Redesigning a nanobody against a DUF1801 protein

The target was a DUF1801 domain-containing protein from Undibacterium: MENRVEQFLQDLRLTNAVCYELVQALRQQILSASNSTDETVQEEIKYGGILFAVEQAFCGIFAYANHVSLEFGEGAGLPDQFGVLEGKGKFRRHIKLTTLADIKNKHVMHYIKLAYQGL

The starting binder was a nanobody of 122 residues: EVQLVESGGGVVQPGGSLRLSCAASGFTLDDYDNYWYRQAAGIERELIASITIDDFRYYVDSVKGRFTISRDNSENTMYLQMNSLRAEDTGLYYCASAEEYRFYNLPENIYWGQGTLVTVSS

Modelled complex:
């Protein structure tokens, strides 16, 4: 594992502390998705964000000026029980987050588990 | 056929402005994620700005507040407005378009322009 993720996070901390806090909180939830398995979630910097993968990427975190986007590459195929998935694409859906409270209020861990299980 | 054509590069003094254009043919820019990259001499090509199919705009820190990416769907063209240019902005600027990514390394439909040179010098 390269230190590119650590450098990305350090740069974000200096330039956008609010999004940095959100990214770190989301990152910890995503990394915990494999806790009950023998798999390890790997991180890779691509497209200006952090992709999370076990063999294949199942989600990514992208920090923008005023929000963080949790992206699901196959999000159109996820059941959207709570109606929080957004996106215009054929495949990609996202959850838009602006506060730490959004992580719970928008059921982020539910969708992380769905995306992880669909691997 | 599918093409991306950059224009608008040139020589400009520090503090000046340029507007780069990237005209697309053979596909609709609004259905793709769109990017600007630059390449300085001796350095790998680096992402500097993007605009996604959901209209999210990303900028690397070195250009935030100075560069603006935009897209005009009626002209099937995207732009990079570059203000407050510095010597370190000198390089070859590329536009790129990718089919909606799904987080796979299957870049079969990544299209690149030829590049347009920006020189910032006194």
């Amino acid at each position: 594992m390269e230190n590119r993720v650590e450098q990305f996070l350090q740069d974000l901390r200096l330039t956008n502390a609010v999004c940095y806090e959100l990214v770190q909180a989301l990152r910890q939830q995503i990394l915990s998705a494999s806790n009950s398995t023998d798999e390890t979630v790997q991180e890779e910097i691509k497209y200006g964000g952090i992709l999370f993968a076990v063999e294949q990427a199942f989600c990514g975190i992208f920090a923008y000026a005023n929000h963080v986007s949790l992206e699901f590459g196959e999000g159109a195929g996820l059941p959207d029980q709570f109606g929080v998935l957004e996106g215009k694409g054929k495949f990609r859906r996202h959850i838009k987050l602006t506060t730490l409270a959004d992580i719970k209020n928008k059921h982020v861990m539910h969708y992380i588990k769905l995306a992880y299980q669909g691997l | 056929e599918v093409q991306l054509v950059e224009s608008g590069g040139g020589v400009v003094q520090p503090g000046g402005s340029l507007r780069l254009s990237c005209a697309a043919s053979g596909f609709t820019l609004d259905d793709y994620d769109n990017y600007w990259y630059r390449q300085a001499a001796g350095i790998e090509r680096e992402l500097i700005a993007s605009i996604t199919i959901d209209d999210f705009r990303y900028y690397v820190d070195s250009v935030k507040g100075r560069f603006t990416i935009s897209r005009d769907n009626s002209e099937n063209t995207m732009y990079l407005q570059m203000n407050s240019l510095r010597a370190e902005d000198t390089g070859l600027y590329y536009c790129a378009s990718a089919e909606e990514y799904r987080f796979y390394n299957l870049p079969e439909n990544i299209y690149w322009g030829q590049g347009t040179l920006v020189t910032v010098s006194s």

The site combined target strands, bearing L51, F62, E71 and H94, with loops carrying Y47, Y64 and the stretch from G87 to R92. The nanobody met it mostly through its CDR2 and CDR3 loops. Numbering is sequential along each chain, and substitutions always refer to the binder. All structures and binding outcomes here were computed, and none was measured.

The first design combined D30E and F56R, and my guess from the prediction is that they weakened binding. In CDR2, F56 had rested against the target's Y64, H67 and H94. Arginine kept only Y64 of these, hydrogen bonding to it, and formed a salt bridge with target E71. Binder position 30, in CDR1, had no lasting contact either way, while binder I53 lost target R92. The new polar bonds may not have repaid the lost packing.

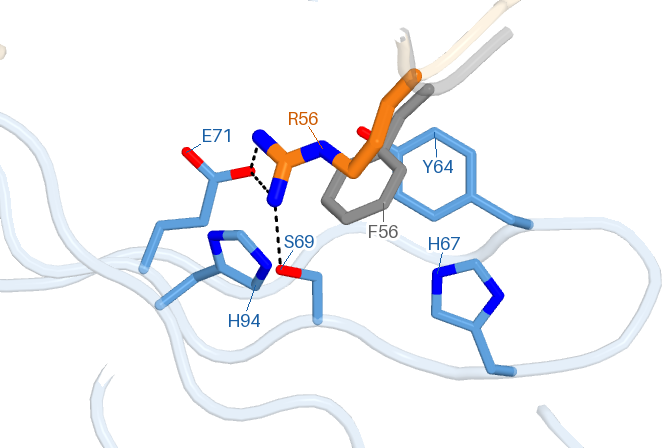
F56R near target Y64, H67, E71 and H94, with the old side chain gray, the new one orange and target residues blue. The close-ups each come from a single predicted structure, whose polar contacts are dashed; some don't hold up in repeat predictions, and the text doesn't count them.

With F56R and Y104G, predicted affinity fell sharply. The pair removed the CDR2 ring beside target Y64 and a CDR3 tyrosine that had leaned on target Q56. The complex could not be modelled reliably, so the cost of losing two aromatic contacts was only a possible explanation.

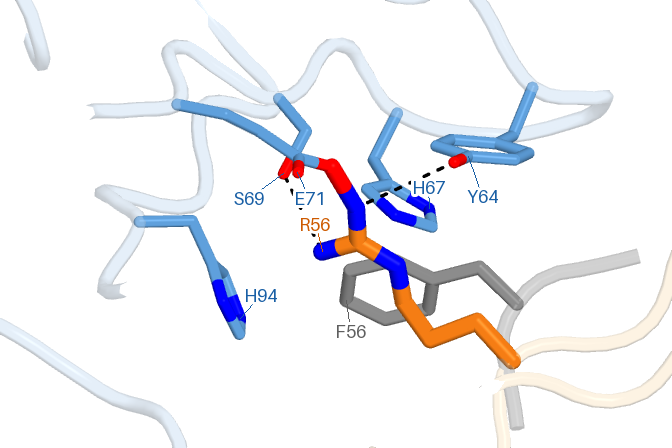
F56R beside target Y64, S69, E71 and H94.

Against the running best, still the starting nanobody, Y101R, F103L and Y104F likely lost on predicted binding. F103 in CDR3 had nestled among target L51, A57, C59, F62, E71, F72 and G73, whereas leucine reached only A57, G73 and E74. Binder R101 kept target Y47 and hydrogen bonded to target R92 through the backbone, but brought two positive charges together. Binder F104 touched target Q56 and A57. Poorer filling of the largely hydrophobic patch was a plausible cost.

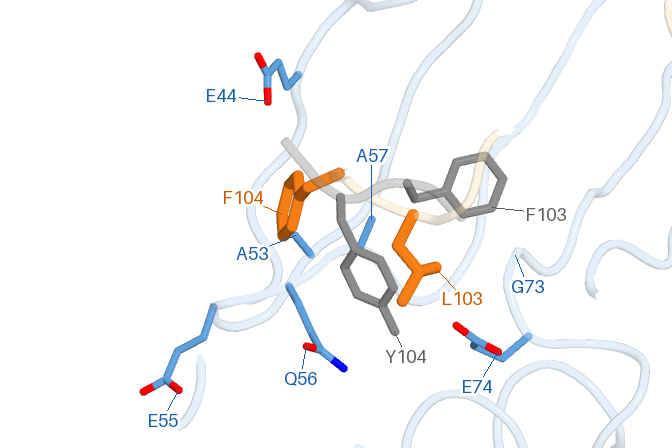
F103L and Y104F with target Q56, A57, G73 and E74.

Judged against the running best, the D54R and R102H design had a much looser predicted hold. D54 in CDR2 had hydrogen bonded to the backbone of target K88 and touched H94, while R102 in CDR3 had lain against target F91. Reversing the charge near target E71 might look attractive, but no dependable binding mode emerged. Perhaps arginine could not replace aspartate's short reach to the backbone.

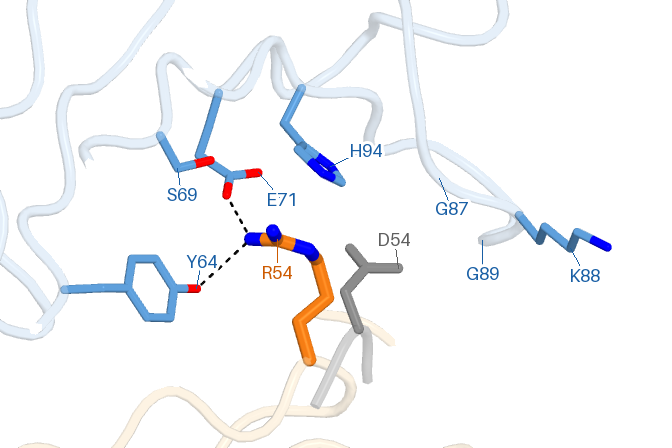
D54R among target E71, K88 and H94.

With I53V, F56H and E100A in place, the modelled binder appeared to fall far short of the running best. E100 in CDR3 had hydrogen bonded to the backbone of target K90, F91 and R92, which an alanine side chain cannot do. The CDR2 substitutions also shrank residues touching target R92 and Y64. The new arrangement was uncertain, though losing the glutamate's bonds probably contributed.

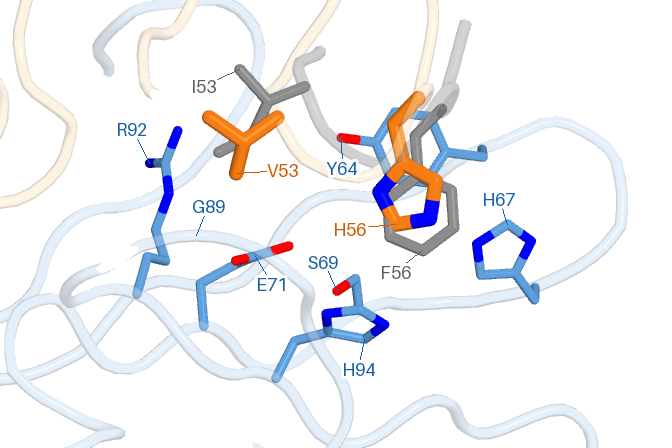
F56H and I53V near target Y64, R92 and H94.

Applied to the running best, D54T, R102V and F103L strongly disfavored predicted binding. They altered the binder's contacts with target K88, F91 and the patch around F62 all at once. No reliable structure showed which change mattered most.

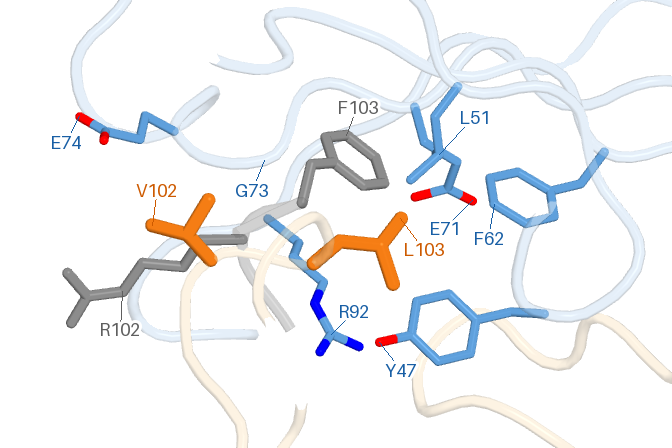
F103L and R102V with target L51, F62, G73 and R92.

For D54K and Y58V, my reading of the prediction is that binding weakened greatly. Lysine replaced the aspartate bonded to target K88, and valine replaced a CDR2 ring that had covered target G48 and Y64. The binder could not be placed with confidence. A positive charge may have suited that lysine-rich target loop poorly, and valine may have been too short.

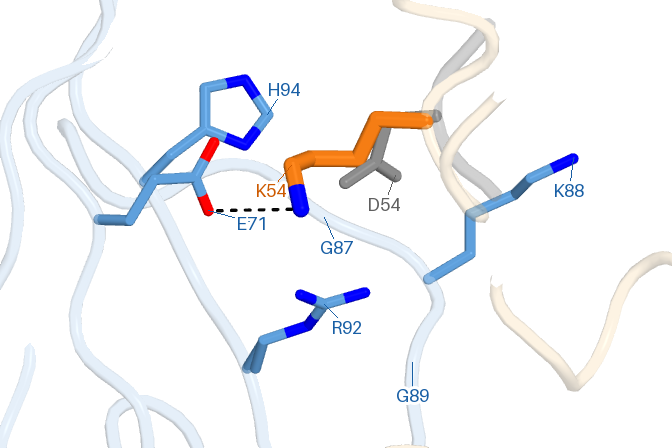
D54K beside target E71, K88, R92 and H94.

With D33Q and D54W, computed affinity dropped steeply. D33 in CDR1 had formed a salt bridge with target R92, which neutral glutamine cannot reproduce. Tryptophan added bulk where a small acid had met the target backbone. Either could explain the lack of a convincing complex.

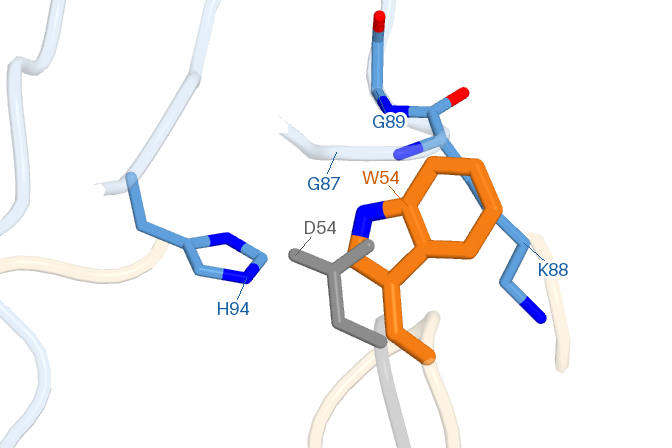
D54W, overlaid on the earlier design's pose, near target G87, K88, G89 and H94.

Set against the running best, T52I, Y101F and F103G likely lost heavily on predicted binding. Binder T52 had only grazed target Y64 and R92, and binder position 101, next to target Y47, stayed aromatic. Glycine, however, removed the whole ring from the target's hydrophobic patch. That made it my main suspect, although no trustworthy structure was available.

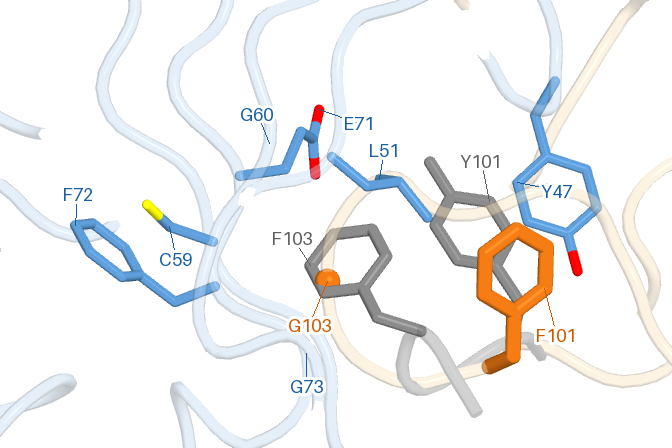
F103G and Y101F, overlaid on the earlier design's pose, with target Y47, L51, C59 and F72.

Compared with the running best, the N105P and P107L design had a firmer predicted hold. Neither CDR3 position had made a lasting contact, and afterwards P105 merely brushed target Y47 while L107 still had none. Elsewhere, binder I53 moved from target R92 to K88, binder Y58 gained target Y47, and binder R102 gained target G73. Proline restricts the backbone, so relocating it may have reshaped the loop. Both substitutions were carried forward.

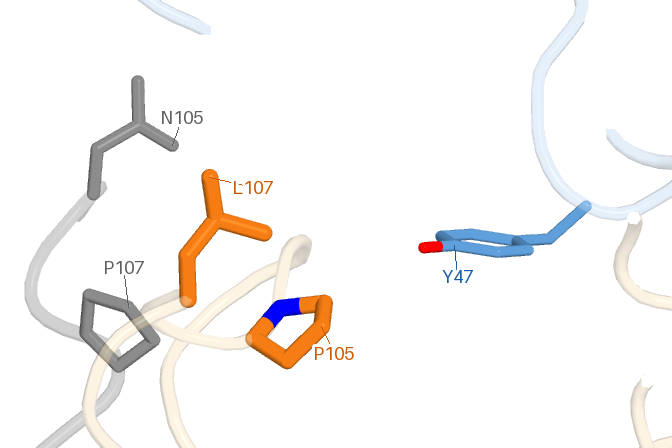
N105P and P107L near target Y47, with the old binder overlaid on the new pose.

With D33W and R102K in place, the binder was predicted to badly underperform this new running best. There, binder R102 had hydrogen bonded to target Q56, formed a salt bridge with E74 and touched G73 and F91. Lysine kept the charge but lacked arginine's flat, multiply bonding tip, and tryptophan gave up the salt bridge to target R92. Both losses could have mattered, but the new contacts were unresolved.

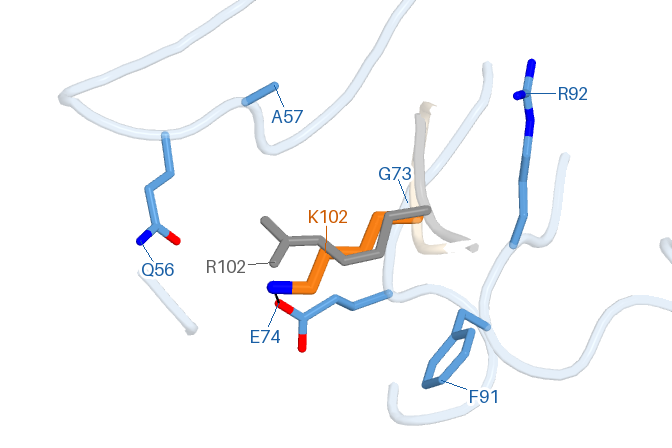
R102K with target Q56, E74, F91 and R92.

Added to the running best, F56R and E100P heavily disfavored computed binding. Binder F56 had been touching target Y64, S69 and H94. Proline at binder position 100, like alanine earlier, removed the carboxylate facing the target's K90 to R92 backbone, and again no clear binding mode appeared. This suggested a need for the glutamate without isolating it.

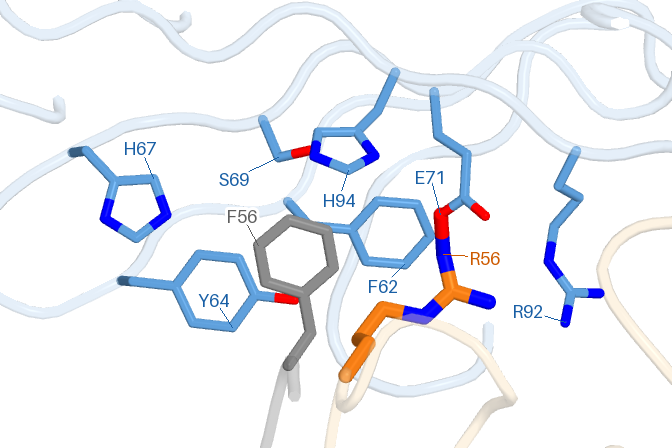
F56R among target F62, Y64, E71 and H94.

My guess for D54Y and L106D, going by the prediction, is that they weakened binding severely. Tyrosine put a large ring in place of the aspartate at target K88. L106 in CDR3 had no regular target partner, so a charge there might have acted through loop shape. The modelled complex was too uncertain to say.

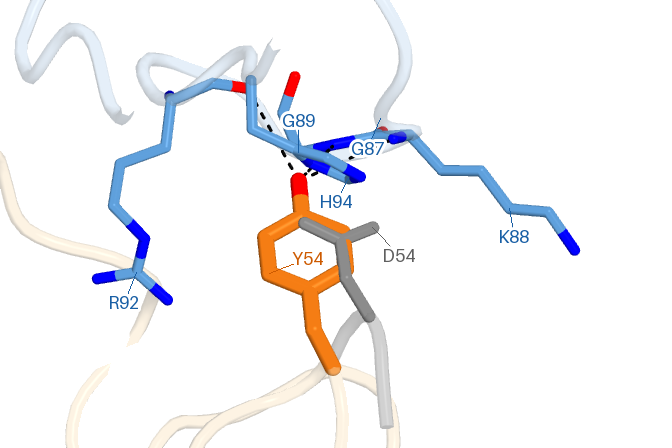
D54Y near target K88, G89, R92 and H94.

With D54P and Y58F, expected affinity fell. Proline still touched target H94 but lost the hydrogen bond to K88, while phenylalanine preserved the contacts with target Y47 and G48. Binder I53 also left target K88, and binder F56 left target S69 and H94. New contacts, including binder Y35 against target Y47, apparently did not offset the disturbance to CDR2.

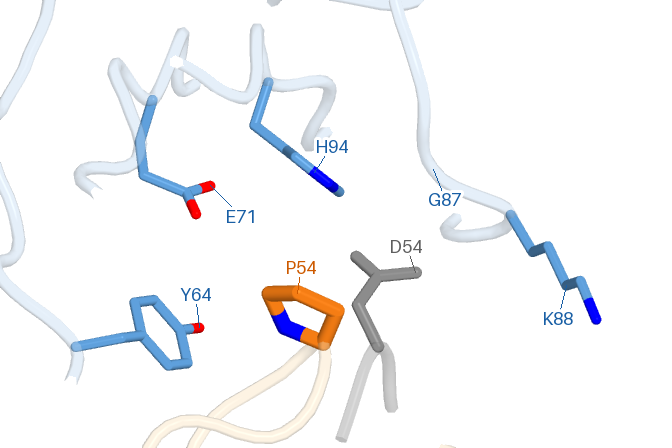
D54P beside target G87, K88 and H94.

Against the running best, D30S, P105N and L107P likely lost by a wide margin on predicted binding. In the running best, binder D30 had reached target K88 with a salt bridge and a backbone hydrogen bond, and serine made neither. The other two substitutions restored the original CDR3, and binder Y58 lost target Y47. Both changes may have hurt, despite a new salt bridge from binder D55 to target K88.

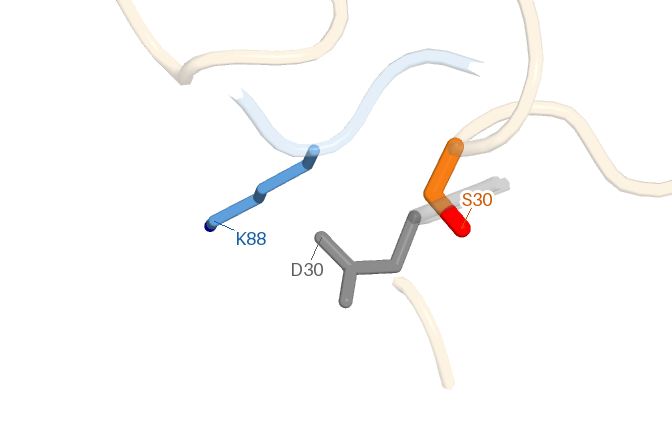
D30S with target K88.

Judged against the running best, the design with Y32L, F56R and Y104G had a firmer predicted hold. Binder R56 traded the old ring's contacts for packing against target F62 and a salt bridge with E71, despite lying near the positive target R92. Binder Y104 had hydrogen bonded to target E44 and touched K46 and L51, whereas glycine only skimmed target Y47. Binder F103 gained that same tyrosine, and binder position 32 had no lasting contact before or after.

All three substitutions were kept. F56R and Y104G had fared very badly in the starting nanobody, so their effect probably depended on the relocated proline and its neighbors, on Y32L, or on both.

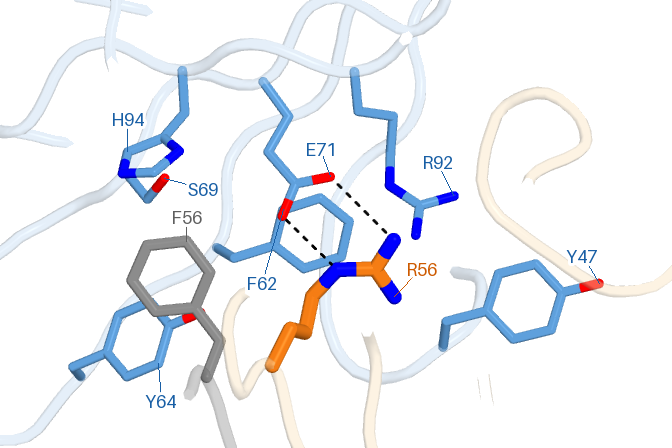
F56R with target F62, Y64, E71 and R92.

The best design overall carried Y32L, F56R, Y104G, N105P and P107L. It was predicted to bind far better than the start, with a confidently modelled interface.

Its sequence was: EVQLVESGGGVVQPGGSLRLSCAASGFTLDDLDNYWYRQAAGIERELIASITIDDRRYYVDSVKGRFTISRDNSENTMYLQMNSLRAEDTGLYYCASAEEYRFGPLLENIYWGQGTLVTVSS

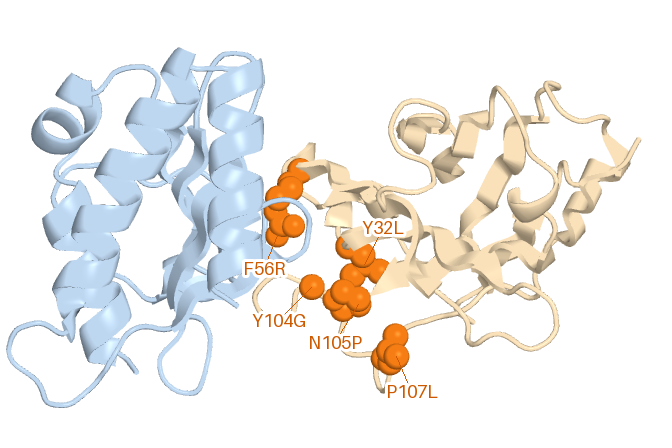
The whole final complex, with the target pale blue, the binder pale orange and side chains that differ from the start as orange spheres.

For this target, the predictions favored a large aromatic side chain at binder position 103, covering the patch around target L51, C59 and F62. They also favored three binder acids along the target's K88 to R92 loop: D54 at the K88 backbone, E100 at the K90 to R92 backbone, and D33 paired with R92. Binder Y58 supplied a ring against target Y47 and G48, and binder R102 hydrogen bonded to target Q56. Every design that replaced one of these six binder residues did worse, though always with other substitutions alongside.

The predictions therefore argued against shrinking binder F103 or exchanging those acids for neutral, bulky or positive residues. They favored proline at binder position 105 together with leucine at 107. An arginine at binder position 56, facing target E71, was favored only with that loop and with binder L32 and G104, so those substitutions are best carried as a set.